Target, small ribosomal subunit protein uS19 from unclassified Mycoplasmatales: MSRSLKKELFINPKLKKKIDEYNKKIAELLKQGDEQKEIDKIYSNPIKVWSRSSTIYPEMIGFTIEIHKGKGFTKRQITQNMVGHKLGVFSPTRKTGKKGKAGTH

Starting nanobody, numbered sequentially along the chain: EVQLVESGGGLVQTGDSLRLSCAASGSTDYLIYMAWFRQAPGKQRELVARVFLSIDIYYADFAKVRFTISRDTAKQTVYLQMSSLRPEDTAVYYCAVLSVPRLYWGQGTQVTVSS

Backbone model:
């Protein structure tokens, strides 16, 4: 497999497109100044993402992302301090040990 | 919850400049939008300018030439620099911020431009 010497930052195009579309809608609603219900509807729709290698970028702040982890998704709301990390960092695929069953000591 | 403190309004003469400030405090982790609106007596509230995600700036047509919006991210403060003020700019100016998902409004600051 041929790769560059440095890994490039990757953003899934479908994710980027959806974020751009939602942010445009938010910006239009905010011109009117009293659209709280419509703004709530946009942010209440989690965005499912299978590409764990996507880099979190500032335009994603505030959205809730469901990040794929094999079986299922981890739901995370994007904050400023998450920017620059890959989505997969926030949806670990390693099962927690059986600590809940045995680890009360 | 977000608290907004607006300042910088006042009575000025035609041709003067003013700088409005609006500082946001409280739960600002999801603050992605800061804007100025205005409402003149007997008119609808209208957008003057806004900053979306610190990079997407929009001005209403009446504001494009004479007004400048800017944001200090460290202070979570938005500014409106108003130049060449005219009597028709007389209004209450409101700061608005979106801290996802809630939209917050300031109490407003009066700008009065005399002939």

Every structure and outcome here reflects a computed picture of the interface, not a laboratory measurement.

Round 1 tries Tyr33→Ile in CDR1, which is predicted to be tolerated, scoring about level with the starting design. Isoleucine keeps the tyrosine's packing against target Leu30 but loses its hydrogen bond to that residue's backbone, so the bond seems dispensable here. The starting design remains the parent, the design on which new mutations are made.

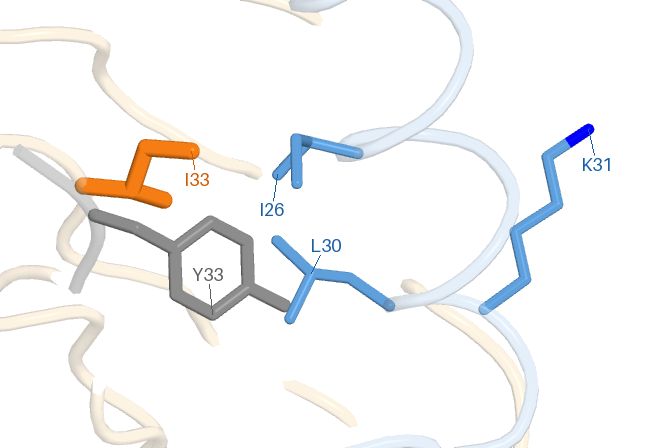
Tyr33→Ile beside target Ile26, Leu30 and Lys31, with the old side chain in gray, the new one in orange and target residues in blue. In every panel, a dashed line is a polar contact in that particular model; some don't hold up in repeat predictions, and the text doesn't count them.

Round 2, Ile32→Met + Tyr33→Thr + Leu98→Tyr, scores far below the parent. In the parent, Ile32 and Tyr33 rest on target Ile61 and Leu30, while Leu98 in CDR3 grazes a hydrophobic patch of target Ile26, Leu30, Ile39 and Tyr43. The mutant cannot be placed reliably, so there are no new contacts to explain the drop.

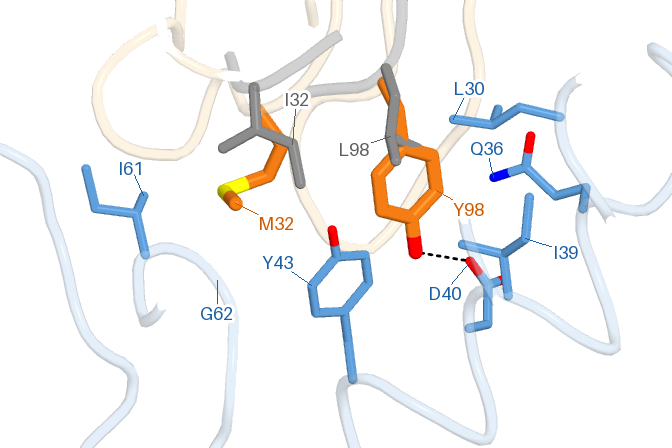
Leu98→Tyr and Ile32→Met near target Leu30, Ile39, Tyr43 and Ile61.

In round 3, Ile32→Leu alone is inferior by the score. Both isomers lie against target Ile61, and the contacts do not account for the difference.

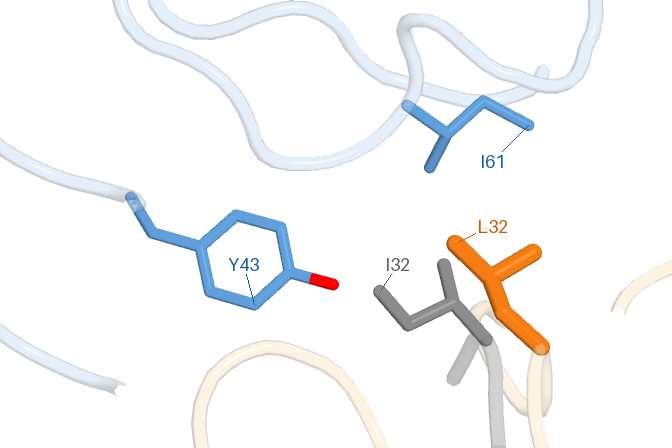
Ile32→Leu with target Tyr43 and Ile61.

Round 4 combines Tyr30→Phe + Phe52→Met + Pro101→Arg and is predicted to be advantageous. In CDR1, residue 30 leaves target Gln77 and Thr79 for Pro58, Ile61 and Gln80, with a backbone hydrogen bond to the last. Met52 in CDR2 covers target Asn23, Ile26 and Ala27, as phenylalanine does.

In CDR3, Arg101 keeps proline's backbone hydrogen bond to target Gln36 and its contact with Tyr43. Its long side chain also reaches target Gln77 and hydrogen-bonds to Ser44, Thr64 and the Gly62 backbone, while the binder's Val100 loses its packing. This polar network plausibly helps, though no mutation is isolated. All three are carried forward.

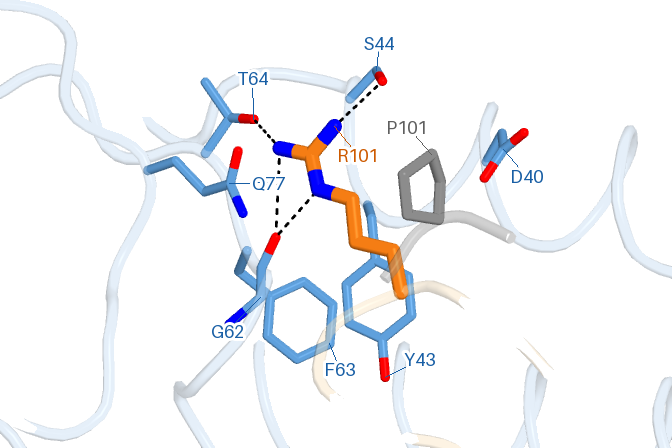
Pro101→Arg among target Tyr43, Ser44, Gly62, Thr64 and Gln77.

Round 5, Asp29→Gly in CDR1, scores above the parent and replaces it. Aspartate leans on target Gln80, which glycine hardly reaches, but the binder's Val100 gains contact with target Ile61 and a backbone hydrogen bond to Tyr43. Glycine's flexibility may let the loops settle more comfortably.

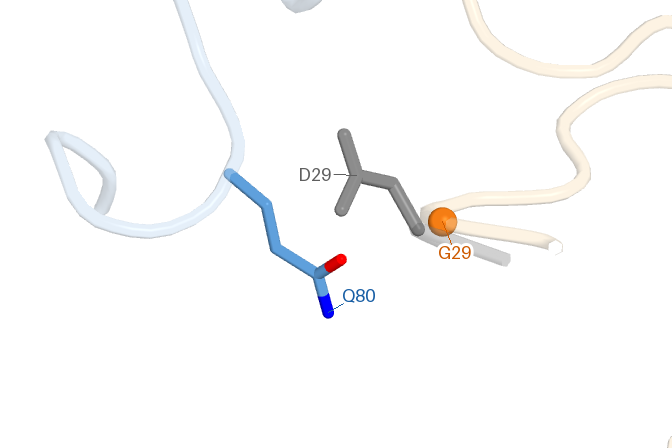
Asp29→Gly next to target Gln80.

In round 6, Gly29→Ala + Phe30→Met + Ile32→Leu + Leu103→Val is predicted to be severely damaging. It alters both the ring that sits on target Pro58 and Ile61 and the CDR3 leucine that meets target Leu30. Either hydrophobic contact could suffer, but with no dependable model of the complex, the cause stays open.

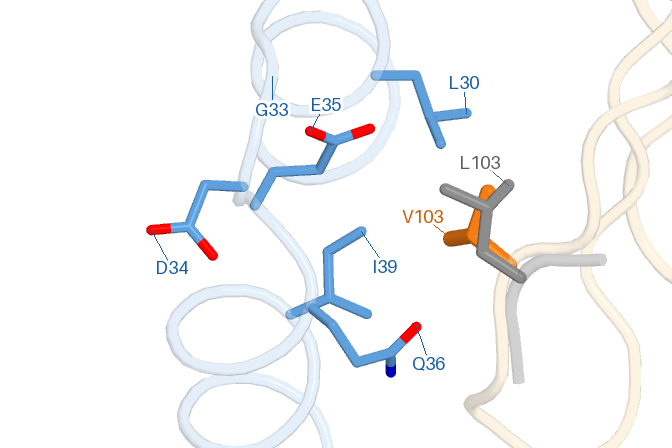
Leu103→Val near target Leu30, Gln36 and Ile39.

Round 7 makes Leu31→Ile + Leu53→Ser + Ser54→Thr, and the result scores below the parent. Binder residue 31 has no stable contact in either form. In CDR2, residue 53 trades packing on target Glu59 for a hydrogen bond, while residue 54 loses both its bond and its packing there. Arg101 also switches a hydrogen bond from target Thr64 to Gln77, so the cost may not be purely local.

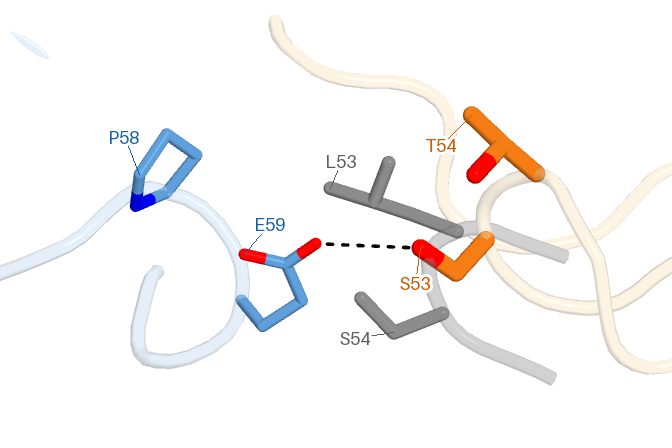
Leu53→Ser and Ser54→Thr beside target Pro58 and Glu59.

Round 8, Ser54→Glu + Ile55→Thr + Tyr58→Arg + Arg101→Ile, is far inferior by the score. No trustworthy placement emerges, leaving only chemical inference. Isoleucine cannot supply Arg101's side-chain hydrogen bonds, and threonine offers less nonpolar surface to target Asn23 and Lys24. Glu54 and Arg58 could also meet like charges at target Glu59 and Lys31.

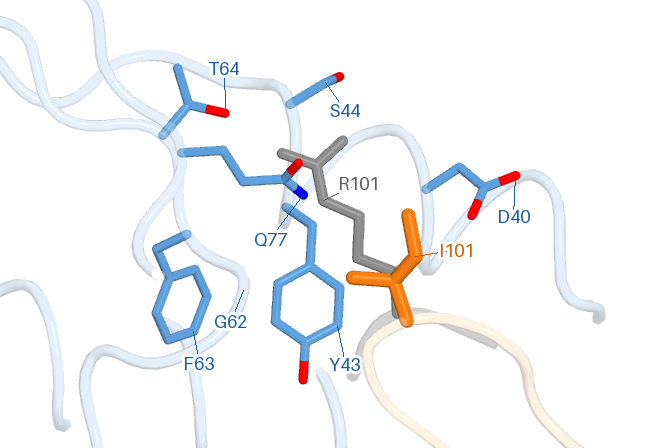
Arg101→Ile among target Tyr43, Ser44, Gly62, Thr64 and Gln77.

In round 9, Met52→Ile is predicted to be strongly damaging. Methionine lies along the target helix at Asn23, Ile26 and Ala27, whereas the mutant has no reliable binding position. Since phenylalanine also covers this surface, the site may need more reach than a short, β-branched side chain provides.

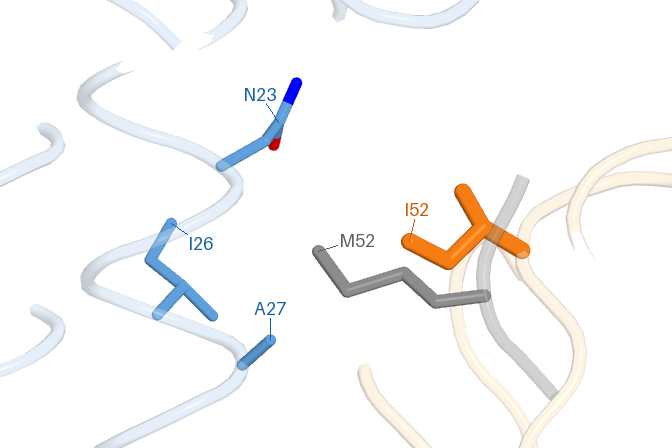
Met52→Ile with target Asn23, Ile26 and Ala27.

Round 10, Met52→Phe + Leu53→Gly + Arg101→Pro, scores far below the parent. This time Phe52 meets only target Asn23, and Gly53 scarcely brushes target Glu59. Pro101 retains the backbone bond to target Gln36 but none of arginine's other contacts. That fits a role for Arg101, although the CDR2 losses could matter as much.

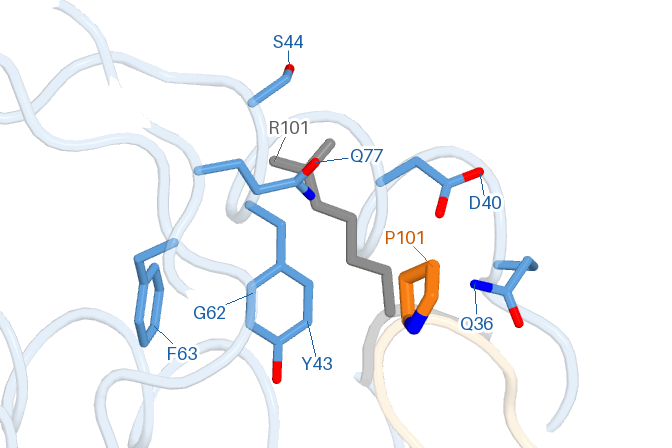
Arg101→Pro near target Gln36, Tyr43, Ser44, Gly62 and Gln77.

Round 11 brings Arg50→Ala + Ser54→Asp + Tyr58→Lys to CDR2 and is predicted to be highly damaging. Ala50 gives up a faint contact with target Ala27, and Asp54 no longer engages target Glu59, perhaps through charge repulsion. Lys58 puts a positive charge near target Lys31, where tyrosine provides packing. The binder's Met52 also slips off target Ile26 and Ala27.

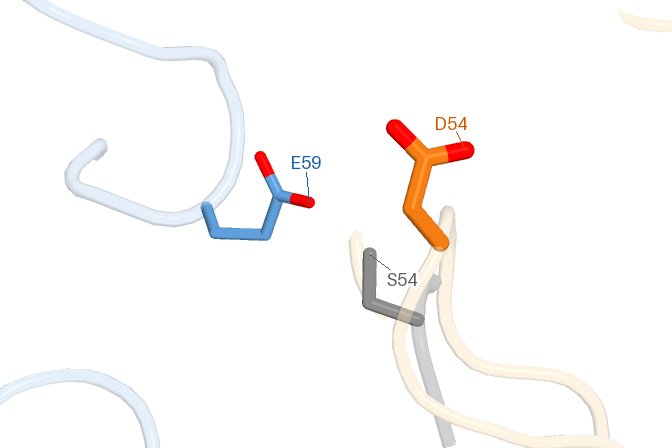
Ser54→Asp beside target Glu59.

Round 12 applies Tyr33→Ile to the current parent and scores far below it. Isoleucine keeps contact with target Leu30 and adds Ala27. Elsewhere, Phe30 loses its backbone bond to target Gln80, and Phe37 and Met52 lose target Gly33 and Ile26, respectively. The same mutation is tolerated in round 1, so its effect evidently depends on the surrounding sequence.

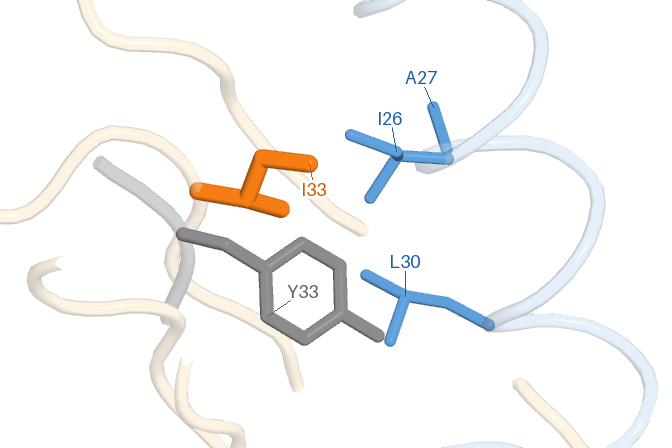
Tyr33→Ile with target Ile26, Ala27 and Leu30.

In round 13, Ser54→Phe is inferior by the score. The ring still touches target Glu59 but cannot make serine's hydrogen bond, suggesting that a small hydroxyl suits this acidic neighbour better.

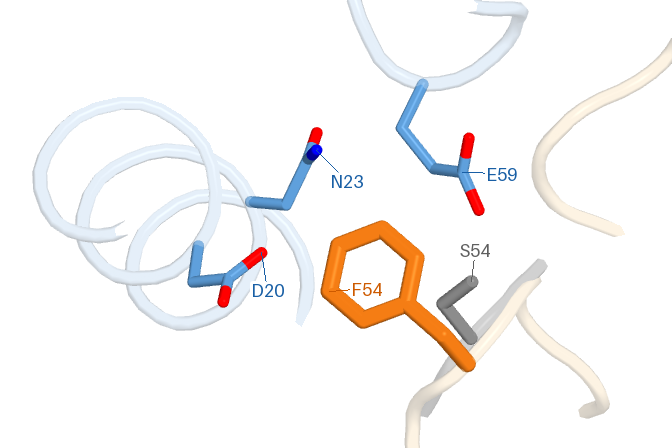
Ser54→Phe near target Asp20, Asn23 and Glu59.

Round 14, Ile32→Leu + Tyr33→Ile + Tyr58→Lys + Val100→Met, is superior by the score. Residue 32 goes from glancing contacts to resting on target Asn23, and Ile33 spans target Ala27 and Leu30. Residue 58 leaves target Lys31 for a salt bridge with Glu28, unlike the like-charge pairing of round 11. Met100 exchanges valine's contacts at target Tyr43 and Ile61 for Gly62 and Gln77.

Framework residues Phe37, Gln44 and Arg45 now engage target Gln32, while the binder's Ser54 lets go of target Glu59. Ile32→Leu and Tyr33→Ile have each scored below a parent on their own, so the gain probably depends on the combination. All four mutations enter the new parent.

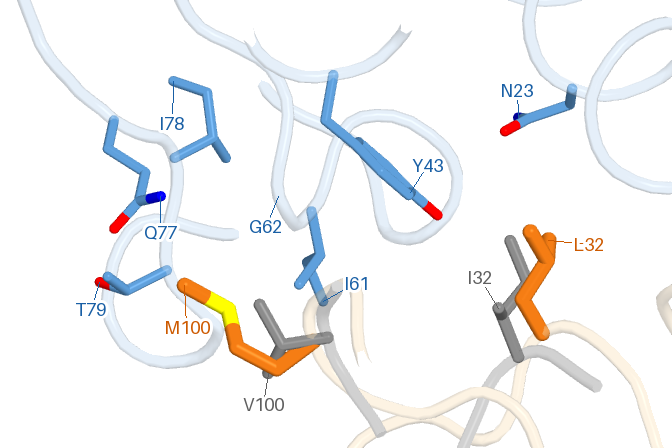
Val100→Met and Ile32→Leu among target Asn23, Tyr43, Ile61, Gly62 and Gln77.

In round 15, Ser54→Thr is predicted to be tolerated, scoring about the same as the parent, which is kept. Neither side chain holds a lasting contact with the target, which probably explains the indifference.

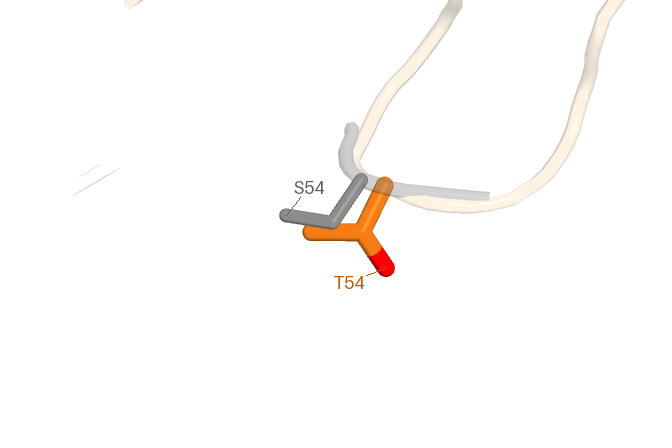
Ser54→Thr, with no target residue close enough to be drawn.

Round 16, Gly29→Tyr + Phe30→Lys + Leu53→Ala + Leu98→Phe, scores far below the parent. Tyr29 gains packing on target Gln80, Ala53 still meets target Glu59, and Phe98 adds target Ile26 and Ile39 to leucine's contact with Tyr43. Lys30, however, only skims target Glu59, losing phenylalanine's hold on Pro58 and Ile61 and the backbone bond to Gln80. Putting a charge at this hydrophobic site is a plausible cause, though it is not tested alone.

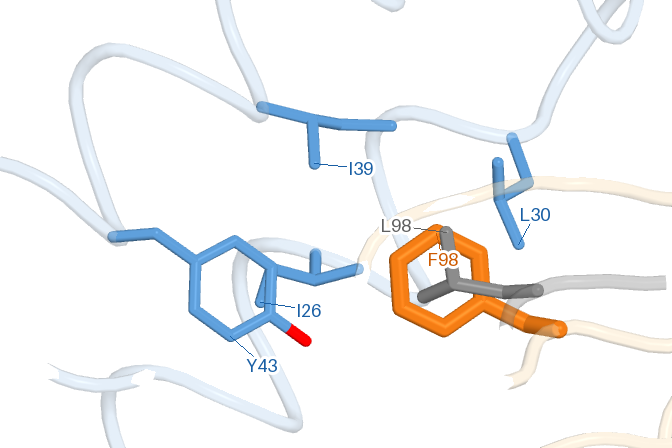
Leu98→Phe near target Ile26, Leu30, Ile39 and Tyr43.

The best design overall comes from round 14 and carries Asp29→Gly + Tyr30→Phe + Ile32→Leu + Tyr33→Ile + Phe52→Met + Tyr58→Lys + Val100→Met + Pro101→Arg. It scores far above the start, and its interface is predicted with confidence.

Final sequence: EVQLVESGGGLVQTGDSLRLSCAASGSTGFLLIMAWFRQAPGKQRELVARVMLSIDIKYADFAKVRFTISRDTAKQTVYLQMSSLRPEDTAVYYCAVLSMRRLYWGQGTQVTVSS

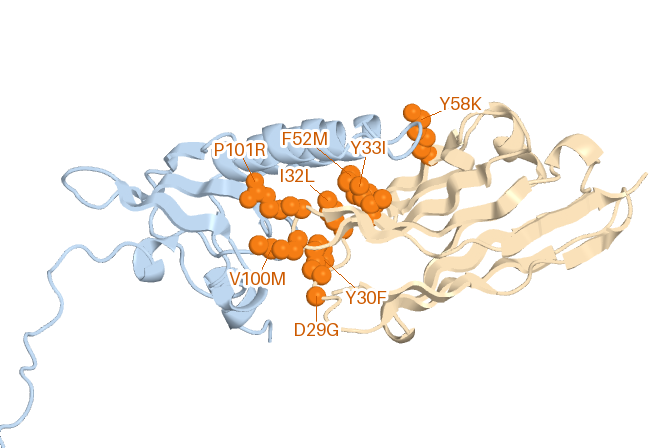
The whole final complex, with the target in pale blue, the binder in pale orange and side chains that differ from the start as orange spheres.

Against this target, the predictions favor hydrophobic coverage edged with well-matched polar groups. On the target helix from Asn23 and the loop after it, that means a long, flexible Met52, nonpolar Ile33 and Leu103 at target Leu30, and framework contacts along target Lys31 to Gly33. Nearby, the binder's Arg50 and Lys58 pair with target Glu28, and its Asp56 with target Lys24. Across the site, the favored design sets an aromatic Phe30, preceded by glycine, on target Pro58 and Ile61. Met100 and Arg101 reach target Gly62 and Gln77, the arginine also meets target Tyr43 and Ser44, and the CDR3 backbone bonds to target Gln36.

The predictions disfavor isoleucine at binder position 52, and phenylalanine at 54 when serine there bonds to target Glu59. Less certainly, since the evidence comes from combined mutations, they argue against replacing Phe30 or Arg101 and against placing like charges beside target Glu59 or Lys31. Leu32 and Ile33 in the binder are favored only as part of a set with Lys58 and Met100, not as single mutations.